The target is an acyl-CoA-binding protein from Flavobacteriaceae: MNRAFDEAVRLASNTAKKLPPDIRLALYARYKHATQRNHIVAFDQLADNDLRGAFKYNAMIQVRGLSITEAKVEYIDLVNMHIRD

The starting binder is an antibody Fv, numbered sequentially along each chain: VH: DVQLQESGPSLVKPSQTLSLTCSVTGDSITSSSWSWIRKFPGNRLEYMGYVDDDGDPYYNPSLKSRISITRDTSKNQYYLDLNSVTTEDTATYYCANYFLTYWGQGTLVTVSA VL: DIVLTQSPATLSVTPGNSVSLSCRASQSVIIFLHWYQQKSHESPRLLIKYASQLESGIPSRFRGRGRGTRFRLSINSVETEDFGMYFCQQSITQSQTFGGGTKLEIK

Modelled complex:
């Protein structure tokens, strides 16, 4: 799990792809939840262009009930859908 | 409060280009992404595409060869152009923000000879 | 494209009763499934975002649930203003799609 998550984070940090706004928010929230806010600098750059505080707040509500593992799995799934090719 | 209003012709002839304008008030169009959606007779909704906060568009693949979504930041407007229309493009056209929380009133466009 | 299948196509209900509407996705949309109401001659109105979050200003008799491929919208104690069309919509891909709709009508 952690190797796959770390790779997904690397892919998301290095991508030149433009992502839909709610997907960027979803990656932001799941990363923040999975890492307990330890490593969000790269995702703040991805998220800040679209985000006012209300949108970030709503995205964090979506992850409140997730375990760390579930947040990592969903993060990886989103990266596979939108970034990994 | 964000408000959106569609404007444009209500009747377009087949093979012509359908051109619509969405006027946005209450927010700058550079602070969000903006969508076009249409509803066909029979209550089928189709997401057509959006223009993002940098002005880059995304188009539904089913429309990609015919659709253009652009914006004019000085007028706070964004636009739909749909080329080579047929009677099957008859629909009510809506503009909306990306999150589909704010919608225009919709404008019926009929494609008819 | 992700196909969203709504059932039933039409649901007849007496006001005061409760109903449940179904939306099934052809592949996982995680929680990126939203519900809209559309009454005759009106624009769609967002009811539920991200499977279960009630939109501001929407009555609490509306409740959404689901994750993955199976989603439901519940309306407790249907009121006369609730009749109309209901659509689900997925936003997990840029090729966003809507369900075919459920018509909620008076019995």
């Amino acid at each position: 799990m952690n190797r796959a998550f770390d790779e997904a984070v690397r892919l998301a940090s290095n991508t030149a792809k433009k992502l839909p706004p709610d997907i960027r928010l979803a990656l932001y929230a799941r990363y923040k939840h999975a890492t307990q806010r330890n490593h969000i600098v790269a995702f703040d750059q991805l998220a800040d262009n679209d985000l006012r505080g209300a949108f970030k707040y709503n995205a964090m509500i979506q992850v409140r009930g997730l375990s760390i593992t579930e947040a990592k799995v969903e993060y990886i799934d989103l990266v596979n859908m939108h970034i990994r090719d | 409060d964000v408000q959106l209003q569609e404007s444009g012709p209500s009747l377009v002839k087949p093979s012509q280009t359908l051109s619509l304008t969405c006027s946005v008030t209450g927010d700058s169009i550079t602070s969000s992404s903006w969508s076009w959606i249409r509803k066909f007779p029979g209550n089928r909704l189709e997401y057509m595409g959006y223009v993002d906060d940098d002005g880059d568009p995304y188009y539904n693949p089913s429309l990609k060869s015919r659709i253009s979504i652009t914006r004019d930041t000085s007028k706070n407007q964004y636009y739909l152009d749909l080329n080579s229309v047929t009677t099957e493009d008859t629909a009510t056209y809506y503009c909306a923000n990306y999150f589909l929380t704010y919608w225009g009133q919709g404008t019926l466009v009929t494609v008819s000879a | 494209d992700i196909v969203l299948t709504q059932s039933p196509a039409t649901l007849s209900v007496t006001p005061g009763n409760s109903v449940s509407l179904s939306c099934r996705a052809s592949q996982s949309v995680i929680i990126f499934l939203h519900w809209y109401q559309q009454k005759s001659h009106e624009s769609p109105r967002l009811l539920i975002k991200y499977a279960s979050q009630l939109e501001s200003g929407i009555p609490s008799r509306f409740r959404g649930r689901g994750r993955g491929t199976r989603f439901r919208l519940s309306i407790n104690s249907v009121e006369t203003e609730d009749f109309g069309m209901y659509f689900c919509q997925q936003s997990i891909t840029q090729s966003q799609t809507f369900g075919g709709g459920t018509k909620l009508e008076i019995k």

The site is mostly helical. Target Pro20, Pro21 and Asp22 run from a loop into a helix, with Lys18 nearby, while other helical stretches offer hydrophobic Phe55 and Leu78, polar Gln62 and acidic Glu74. At the start, three heavy-chain CDR-H2 aspartates form salt bridges with target Lys18, CDR-H3 lies against target Pro21, Asp22 and Phe55, and the light chain reaches from target Asp22 to Gln62, Glu74 and Leu78. All structures and binding changes here are computed predictions, not measurements.

Trial 1 makes heavy-chain Asp53→Asn + Tyr98→Asp, and predicted affinity decreases sharply. The first edit removes a negative charge near target Asp50, but the second replaces a ring resting on target Pro21 and Asp22 with a carboxylate. Lost packing and repulsion from Asp22 are plausible causes, though the variant has no reliable pose to inspect.

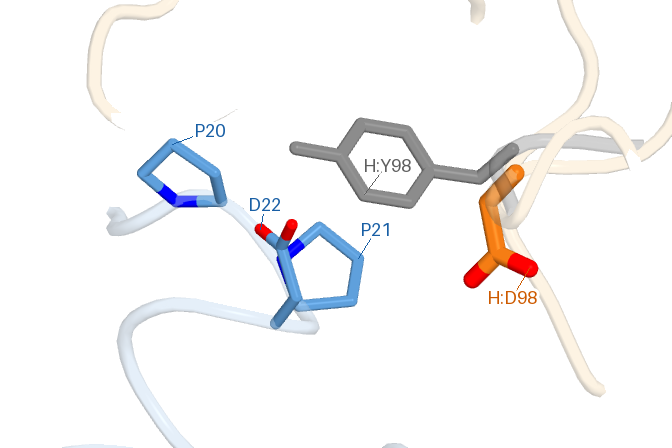
Heavy-chain Tyr98→Asp, laid onto the earlier pose, with the old side chain gray, the new one orange and target Pro20, Pro21 and Asp22 blue. The close-ups each come from a single predicted structure, whose polar contacts are dashed; the text goes by what most predictions agree on, which may be fewer bonds.

With heavy-chain Asp52→His + light-chain Tyr50→Phe in trial 2, predicted affinity decreases. Histidine still touches target Lys18 but forms no salt bridge. In CDR-L2, the ring without its hydroxyl keeps target Gln62 and loses Asp22. Either loss could matter.

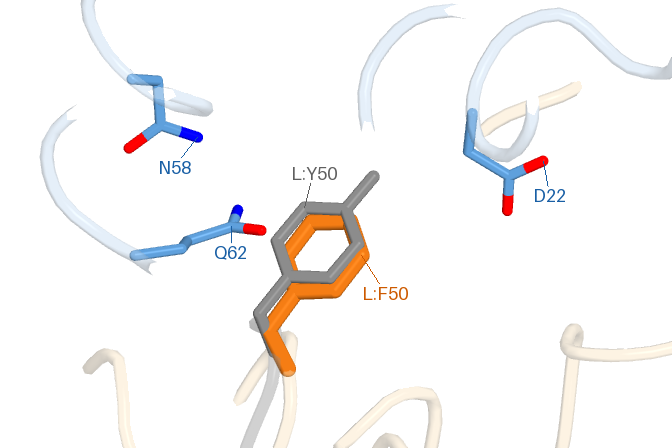
Light-chain Tyr50→Phe beside target Asp22, Asn58 and Gln62.

Trial 3 tries light-chain Ile30→Tyr alone, and predicted affinity decreases. This CDR-L1 isoleucine lies against target Glu74 and Leu78. Tyrosine keeps Glu74 and hydrogen-bonds to target Asp77 but leaves Leu78, suggesting that the new polar contact does not repay the hydrophobic one.

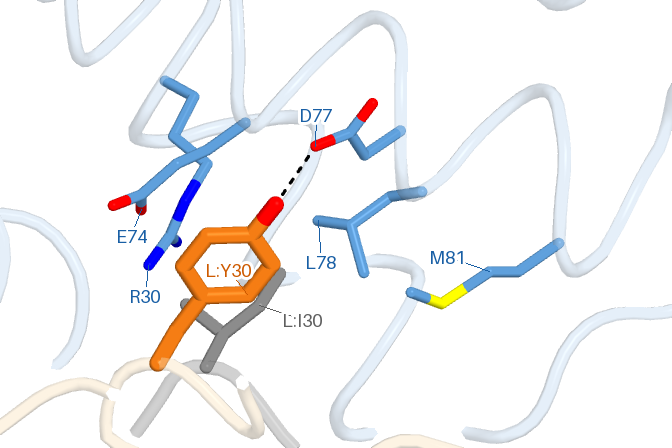
Light-chain Ile30→Tyr among target Glu74, Asp77 and Leu78.

Heavy-chain Asp27→Ala, in trial 4, leaves predicted affinity essentially unchanged. Neither side chain makes a lasting target contact from this CDR-H1 position, so the charge seems to matter little. The edit is not kept.

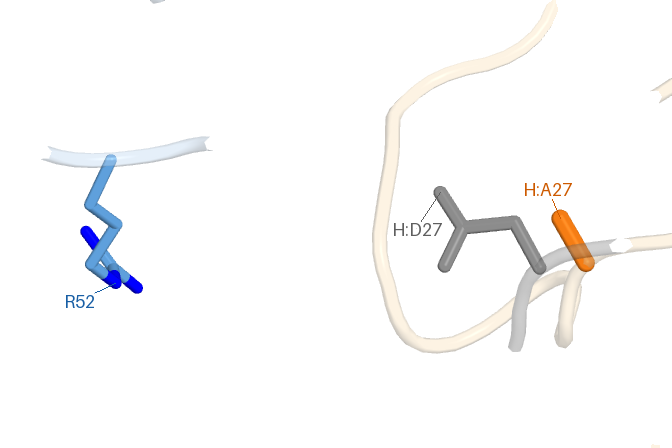
Heavy-chain Asp27→Ala, shown with target Arg52.

Trial 5 pairs heavy-chain Ser31→Lys + light-chain Ile30→Leu, and predicted affinity holds about level. The serine only grazes target Asp50, and lysine finds no stable partner. Leucine preserves the contacts with target Glu74 and Leu78, as might be expected of a similar aliphatic side chain. The start remains the best design so far.

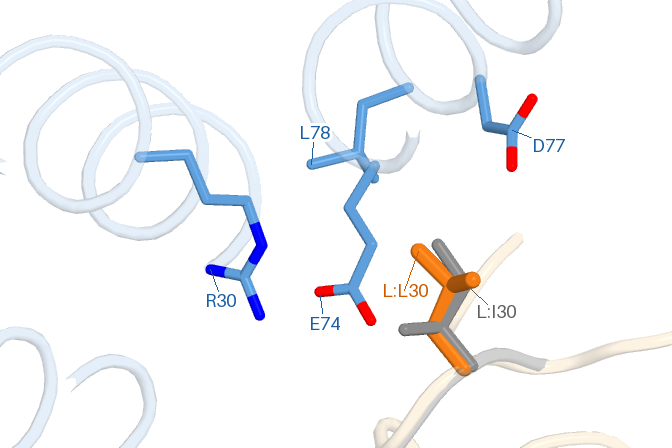
Light-chain Ile30→Leu near target Arg30, Glu74 and Leu78.

Trial 6 combines heavy-chain Asp52→His + Asp54→Ser + Tyr98→Asp + light-chain Ile30→Thr. Predicted affinity decreases steeply, and no dependable pose emerges. The edits remove two acidic partners of target Lys18, shrink the side chain facing target Leu78 and again put an acid near target Asp22. Their separate costs cannot be untangled.

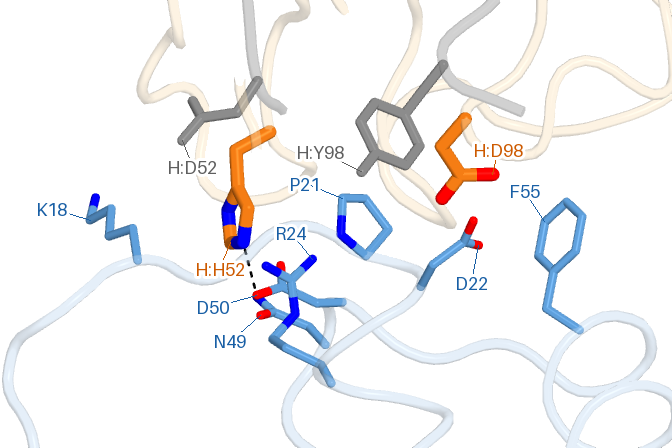
Heavy-chain Tyr98→Asp + Asp52→His with target Lys18, Pro21 and Asp22.

In trial 7, heavy-chain Asp52→Gln decreases predicted affinity. Neutral glutamine touches target Lys18 without pairing with its charge, and the salt bridge from heavy-chain Asp56 to that lysine also disappears. In this pose, an acid at heavy-chain position 52 appears useful, which also fits the histidine variants.

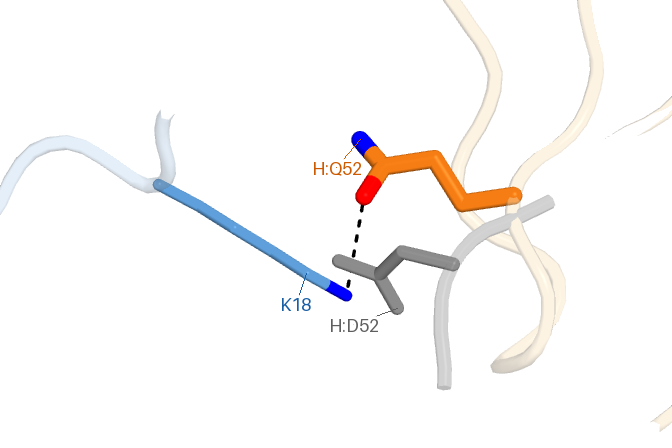
Heavy-chain Asp52→Gln next to target Lys18.

Trial 8 brings heavy-chain Asp53→Tyr + light-chain Ile30→Lys + Tyr50→Arg + Gln53→Ser, with a large decrease in predicted affinity. Light-chain Ile30, which meets target Leu78, and Tyr50, which meets target Asp22 and Gln62, both become flexible cations. That may spoil their packing, but the complex is too uncertain to confirm it.

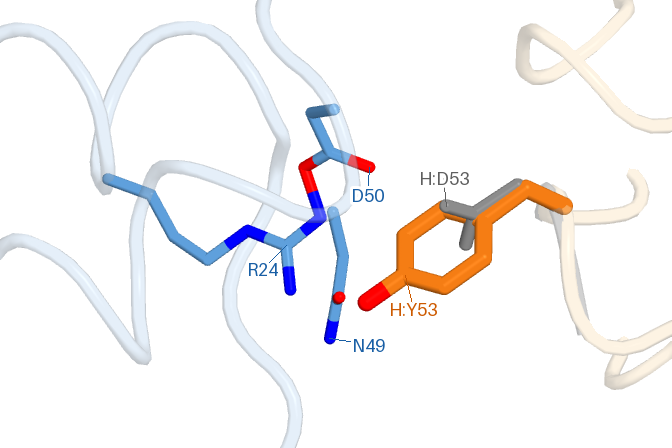
Heavy-chain Asp53→Tyr, laid onto the earlier pose, near target Arg24, Asn49 and Asp50.

After light-chain Phe32→Lys in trial 9, predicted affinity decreases sharply. The CDR-L1 ring sits against target Asp22, Ile23, Ala26 and Leu78, a largely hydrophobic patch. The lysine variant cannot be placed reliably; burying a charge there is probably costly, even with an aspartate nearby.

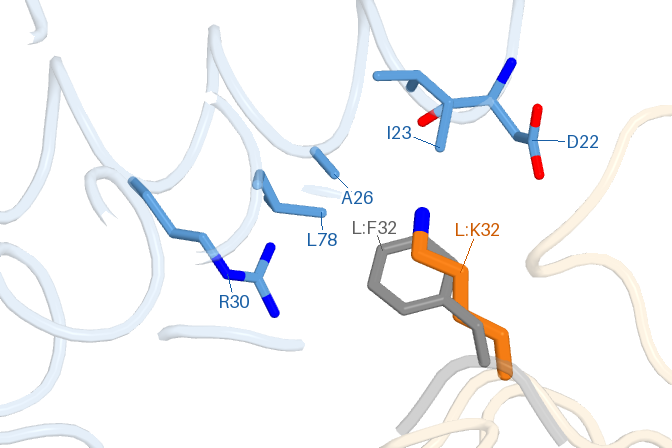
Light-chain Phe32→Lys among target Asp22, Ile23, Ala26, Arg30 and Leu78.

Trial 10 makes heavy-chain Ser33→Trp + light-chain Gln96→Lys, and predicted affinity increases greatly. Where the CDR-H1 serine hardly reaches target Pro21, tryptophan spreads across Pro21, Asp22, Leu25 and Phe55. In CDR-L3, a glutamine with no lasting contact becomes a lysine that forms a salt bridge with target Asp22. Broad packing and charge pairing could both contribute.

The binder also shifts. Heavy-chain Asp52 and Asp54 give up their bridges to target Lys18, heavy-chain Tyr50 hydrogen-bonds to target Asp22, and heavy-chain Asp53 pairs with target Arg52. This becomes the best design so far.

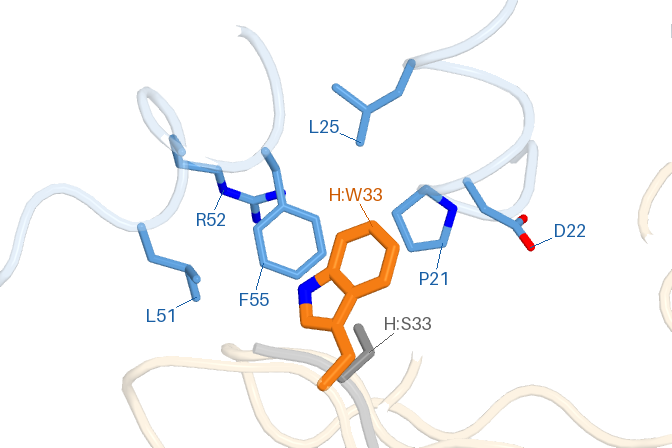
Heavy-chain Ser33→Trp with target Pro21, Asp22, Leu25 and Phe55, the old binder laid onto the new pose.

With heavy-chain Trp33→Ser + Asp53→Glu in trial 11, predicted affinity decreases. The tryptophan's packing vanishes, and glutamate keeps neither of the aspartate's contacts with target Leu51 and Arg52. The binder moves and regains its bridges to target Lys18. Light-chain Lys96 is still present, so it apparently cannot hold the newer pose against these edits.

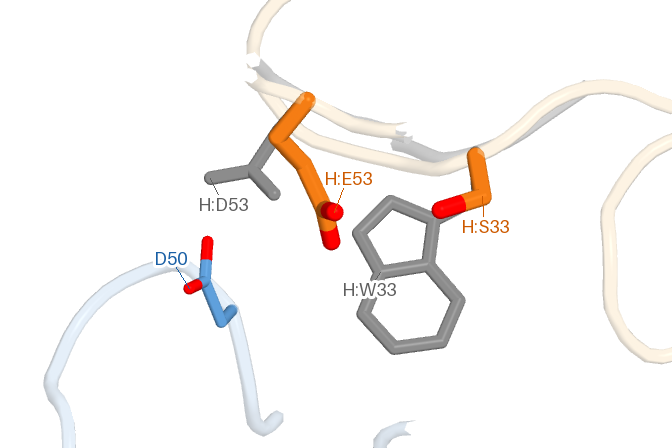
Heavy-chain Trp33→Ser + Asp53→Glu with target Asp50, the old binder laid onto the new pose.

Trial 12 tries heavy-chain Asp52→Phe + Phe99→Val, and predicted affinity decreases greatly. Position 52 trades target Pro21 for Lys18, while the short valine in CDR-H3 loses target Phe55 and Asn58. As the pose changes, heavy-chain Trp33 also leaves target Asp22, Leu25 and Phe55, so the damage seems to spread beyond the edited residues.

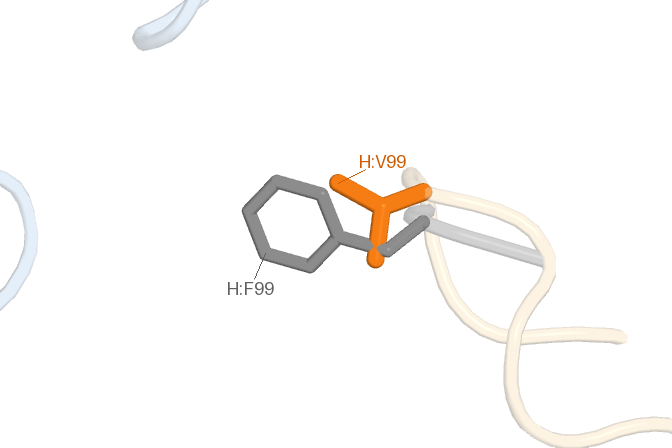
Heavy-chain Phe99→Val, with the old binder laid onto the new pose.

Heavy-chain Ser32→Gly, in trial 13, increases predicted affinity. Serine skims target Leu51 and Phe55 and glycine skims only Phe55, so direct contacts do not explain the gain. Glycine may let the loop settle around neighboring Trp33. Elsewhere, heavy-chain Tyr50 gains a hydrogen bond to the backbone of target Asp22, and light-chain Tyr50 switches its hydrogen bond from target Gln62 to Asn58. The edit is carried forward.

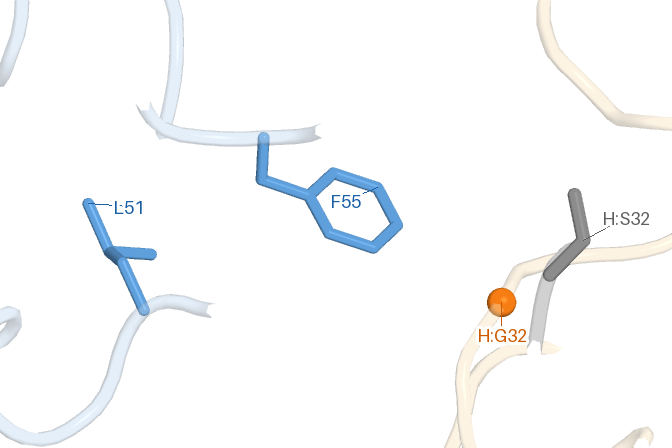
Heavy-chain Ser32→Gly beside target Leu51 and Phe55.

Trial 14 combines heavy-chain Trp33→Tyr + Tyr50→Leu + Tyr58→Asn + Tyr98→His, and predicted affinity decreases steeply. The original rings surround target Pro20, Pro21 and Asp22, with heavy-chain Tyr50 and Tyr98 hydrogen-bonding to that aspartate. In the shifted pose, the new tyrosine keeps only Pro21, histidine scarcely reaches Asp22, and the other two disengage. The aromatic cluster appears important as a group.

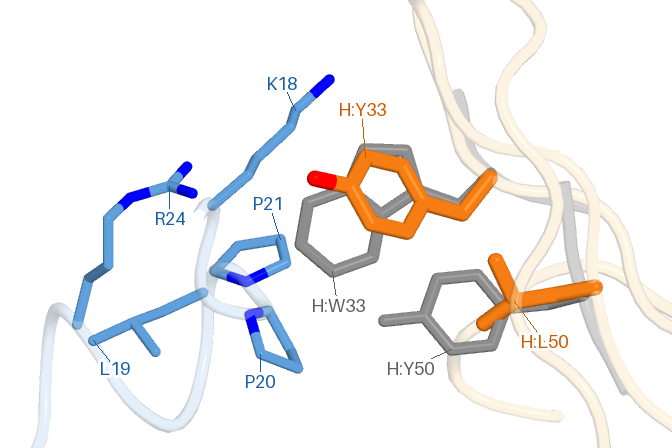
Heavy-chain Trp33→Tyr + Tyr50→Leu near target Lys18, Pro20 and Pro21, the old binder laid onto the new pose.

In trial 15, heavy-chain Ser31→Glu + light-chain Ile31→Leu + Tyr50→Met + Lys96→Arg gives a large decrease in predicted affinity. The charges look well matched: glutamate pairs with target Arg52, and arginine keeps the bridge to target Asp22. Leucine, like isoleucine, makes only glancing contact. Methionine retains target Gln62 but loses Asn58 and Ile61, making the missing ring a plausible, unproven cause.

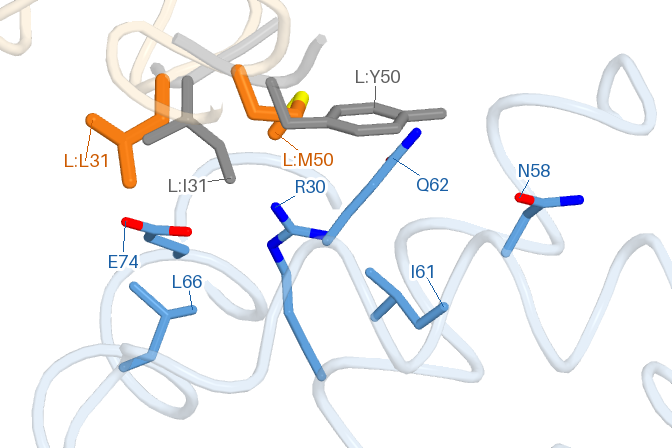
Light-chain Tyr50→Met + Ile31→Leu with target Asn58, Ile61, Gln62 and Leu66.

Trial 16 brings heavy-chain Asp56→Ser + light-chain Ile31→Val + Phe32→Leu + Tyr50→Phe, and predicted affinity increases. Valine settles against target Leu66 and Glu74, with a backbone hydrogen bond to the latter, and light-chain Arg67 gains a salt bridge to target Glu70. The new phenylalanine still covers target Asn58, Ile61 and Gln62 without tyrosine's hydrogen bond.

Meanwhile, serine gives up a bridge to target Lys18, and leucine loses most of the old ring's contact with target Ala26, Arg30 and Leu78. Smaller side chains may let CDR-L1 sit closer, but no edit can be credited alone. All four enter the best design so far.

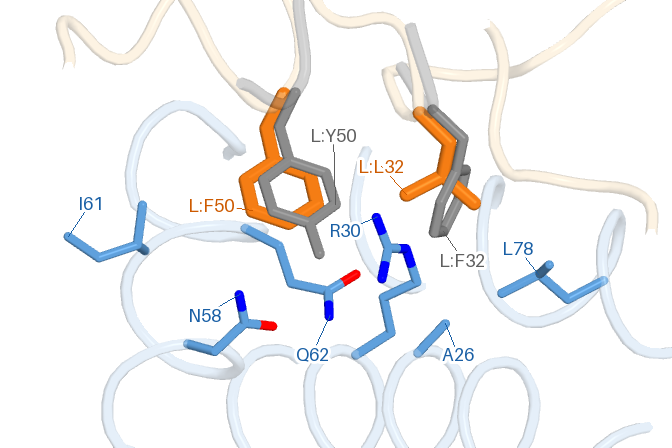
Light-chain Tyr50→Phe + Phe32→Leu among target Arg30, Asn58, Ile61, Gln62 and Leu78.

With heavy-chain Tyr50→Arg + Phe99→Tyr + light-chain Leu32→Met + Phe50→Gly in trial 17, predicted affinity decreases sharply. Arginine loses the hydrogen bonds to target Asp22, and glycine leaves just a backbone hydrogen bond to target Gln62 where a ring used to lie. The new tyrosine and methionine both reach Asp22, but the binder shifts and heavy-chain Trp33 comes off target Asp22 and Phe55. The losses apparently outweigh the gains.

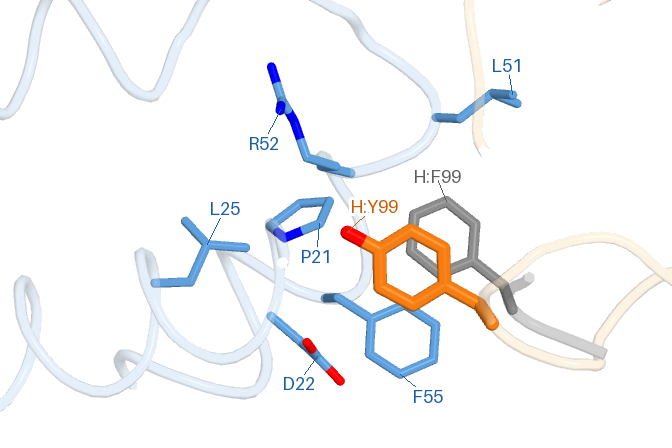
Heavy-chain Phe99→Tyr near target Asp22, Leu25 and Phe55, the old binder laid onto the new pose.

Trial 18 makes heavy-chain Tyr58→Val + Phe99→Glu + light-chain Ile30→Asn + Lys96→Tyr, and predicted affinity decreases greatly. The edits remove a ring from target Pro20 and Pro21, put polar groups where target Phe55 and Leu78 had hydrophobic partners, and take away the charge paired with target Asp22. Any of these could hurt, and there is no trustworthy pose to distinguish them.

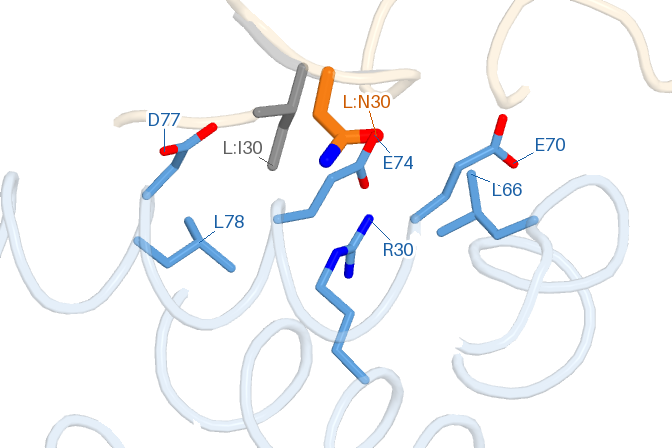
Light-chain Ile30→Asn, laid onto the earlier pose, with target Glu74, Asp77 and Leu78.

The best design overall comes from trial 16, with a confidently modelled interface and a large increase in predicted affinity over the start. It carries heavy-chain Ser32→Gly + Ser33→Trp + Asp56→Ser and light-chain Ile31→Val + Phe32→Leu + Tyr50→Phe + Gln96→Lys.

Its sequence is: VH: DVQLQESGPSLVKPSQTLSLTCSVTGDSITSGWWSWIRKFPGNRLEYMGYVDDDGSPYYNPSLKSRISITRDTSKNQYYLDLNSVTTEDTATYYCANYFLTYWGQGTLVTVSA VL: DIVLTQSPATLSVTPGNSVSLSCRASQSVIVLLHWYQQKSHESPRLLIKFASQLESGIPSRFRGRGRGTRFRLSINSVETEDFGMYFCQQSITQSKTFGGGTKLEIK

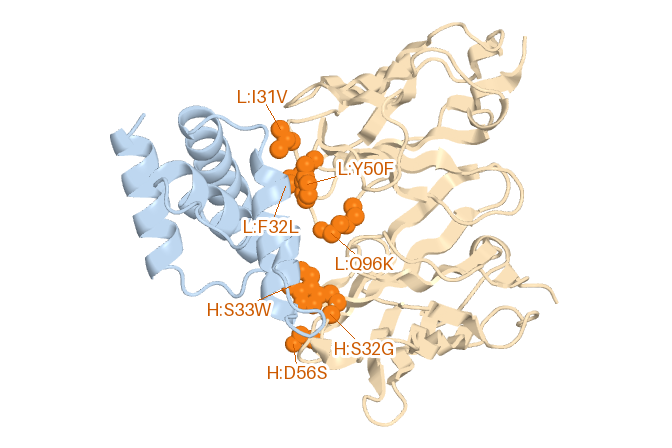
The whole final complex, with the target pale blue, the binder pale orange and side chains that differ from the start as orange spheres.

The predictions favor a binder centered on target Pro21, Asp22 and Phe55. Heavy-chain Trp33 spans all three, with a glycine before it, while heavy-chain Tyr58 covers the target's Pro20 and Pro21 and heavy-chain Phe99 meets its Phe55 and Asn58. Target Asp22 takes a positive partner, light-chain Lys96, and hydrogen bonds from heavy-chain Tyr50 and Tyr98 and light-chain Gln94.

Along the neighboring helices, the predictions favor an aromatic ring at light-chain position 50, with or without a hydroxyl, over target Asn58, Ile61 and Gln62. Modest aliphatic side chains suit light-chain positions 30 to 32, near target Leu66, Glu74 and Leu78, and light-chain Arg67 complements target Glu70 and Glu74.

The changes to avoid, by these predictions, are lysine at light-chain position 32, tyrosine at light-chain position 30, and combinations that strip the central rings or put acids at heavy-chain positions 98 and 99. Salt bridges to target Lys18 appear to help the starting pose, but the design with the highest predicted affinity does without them.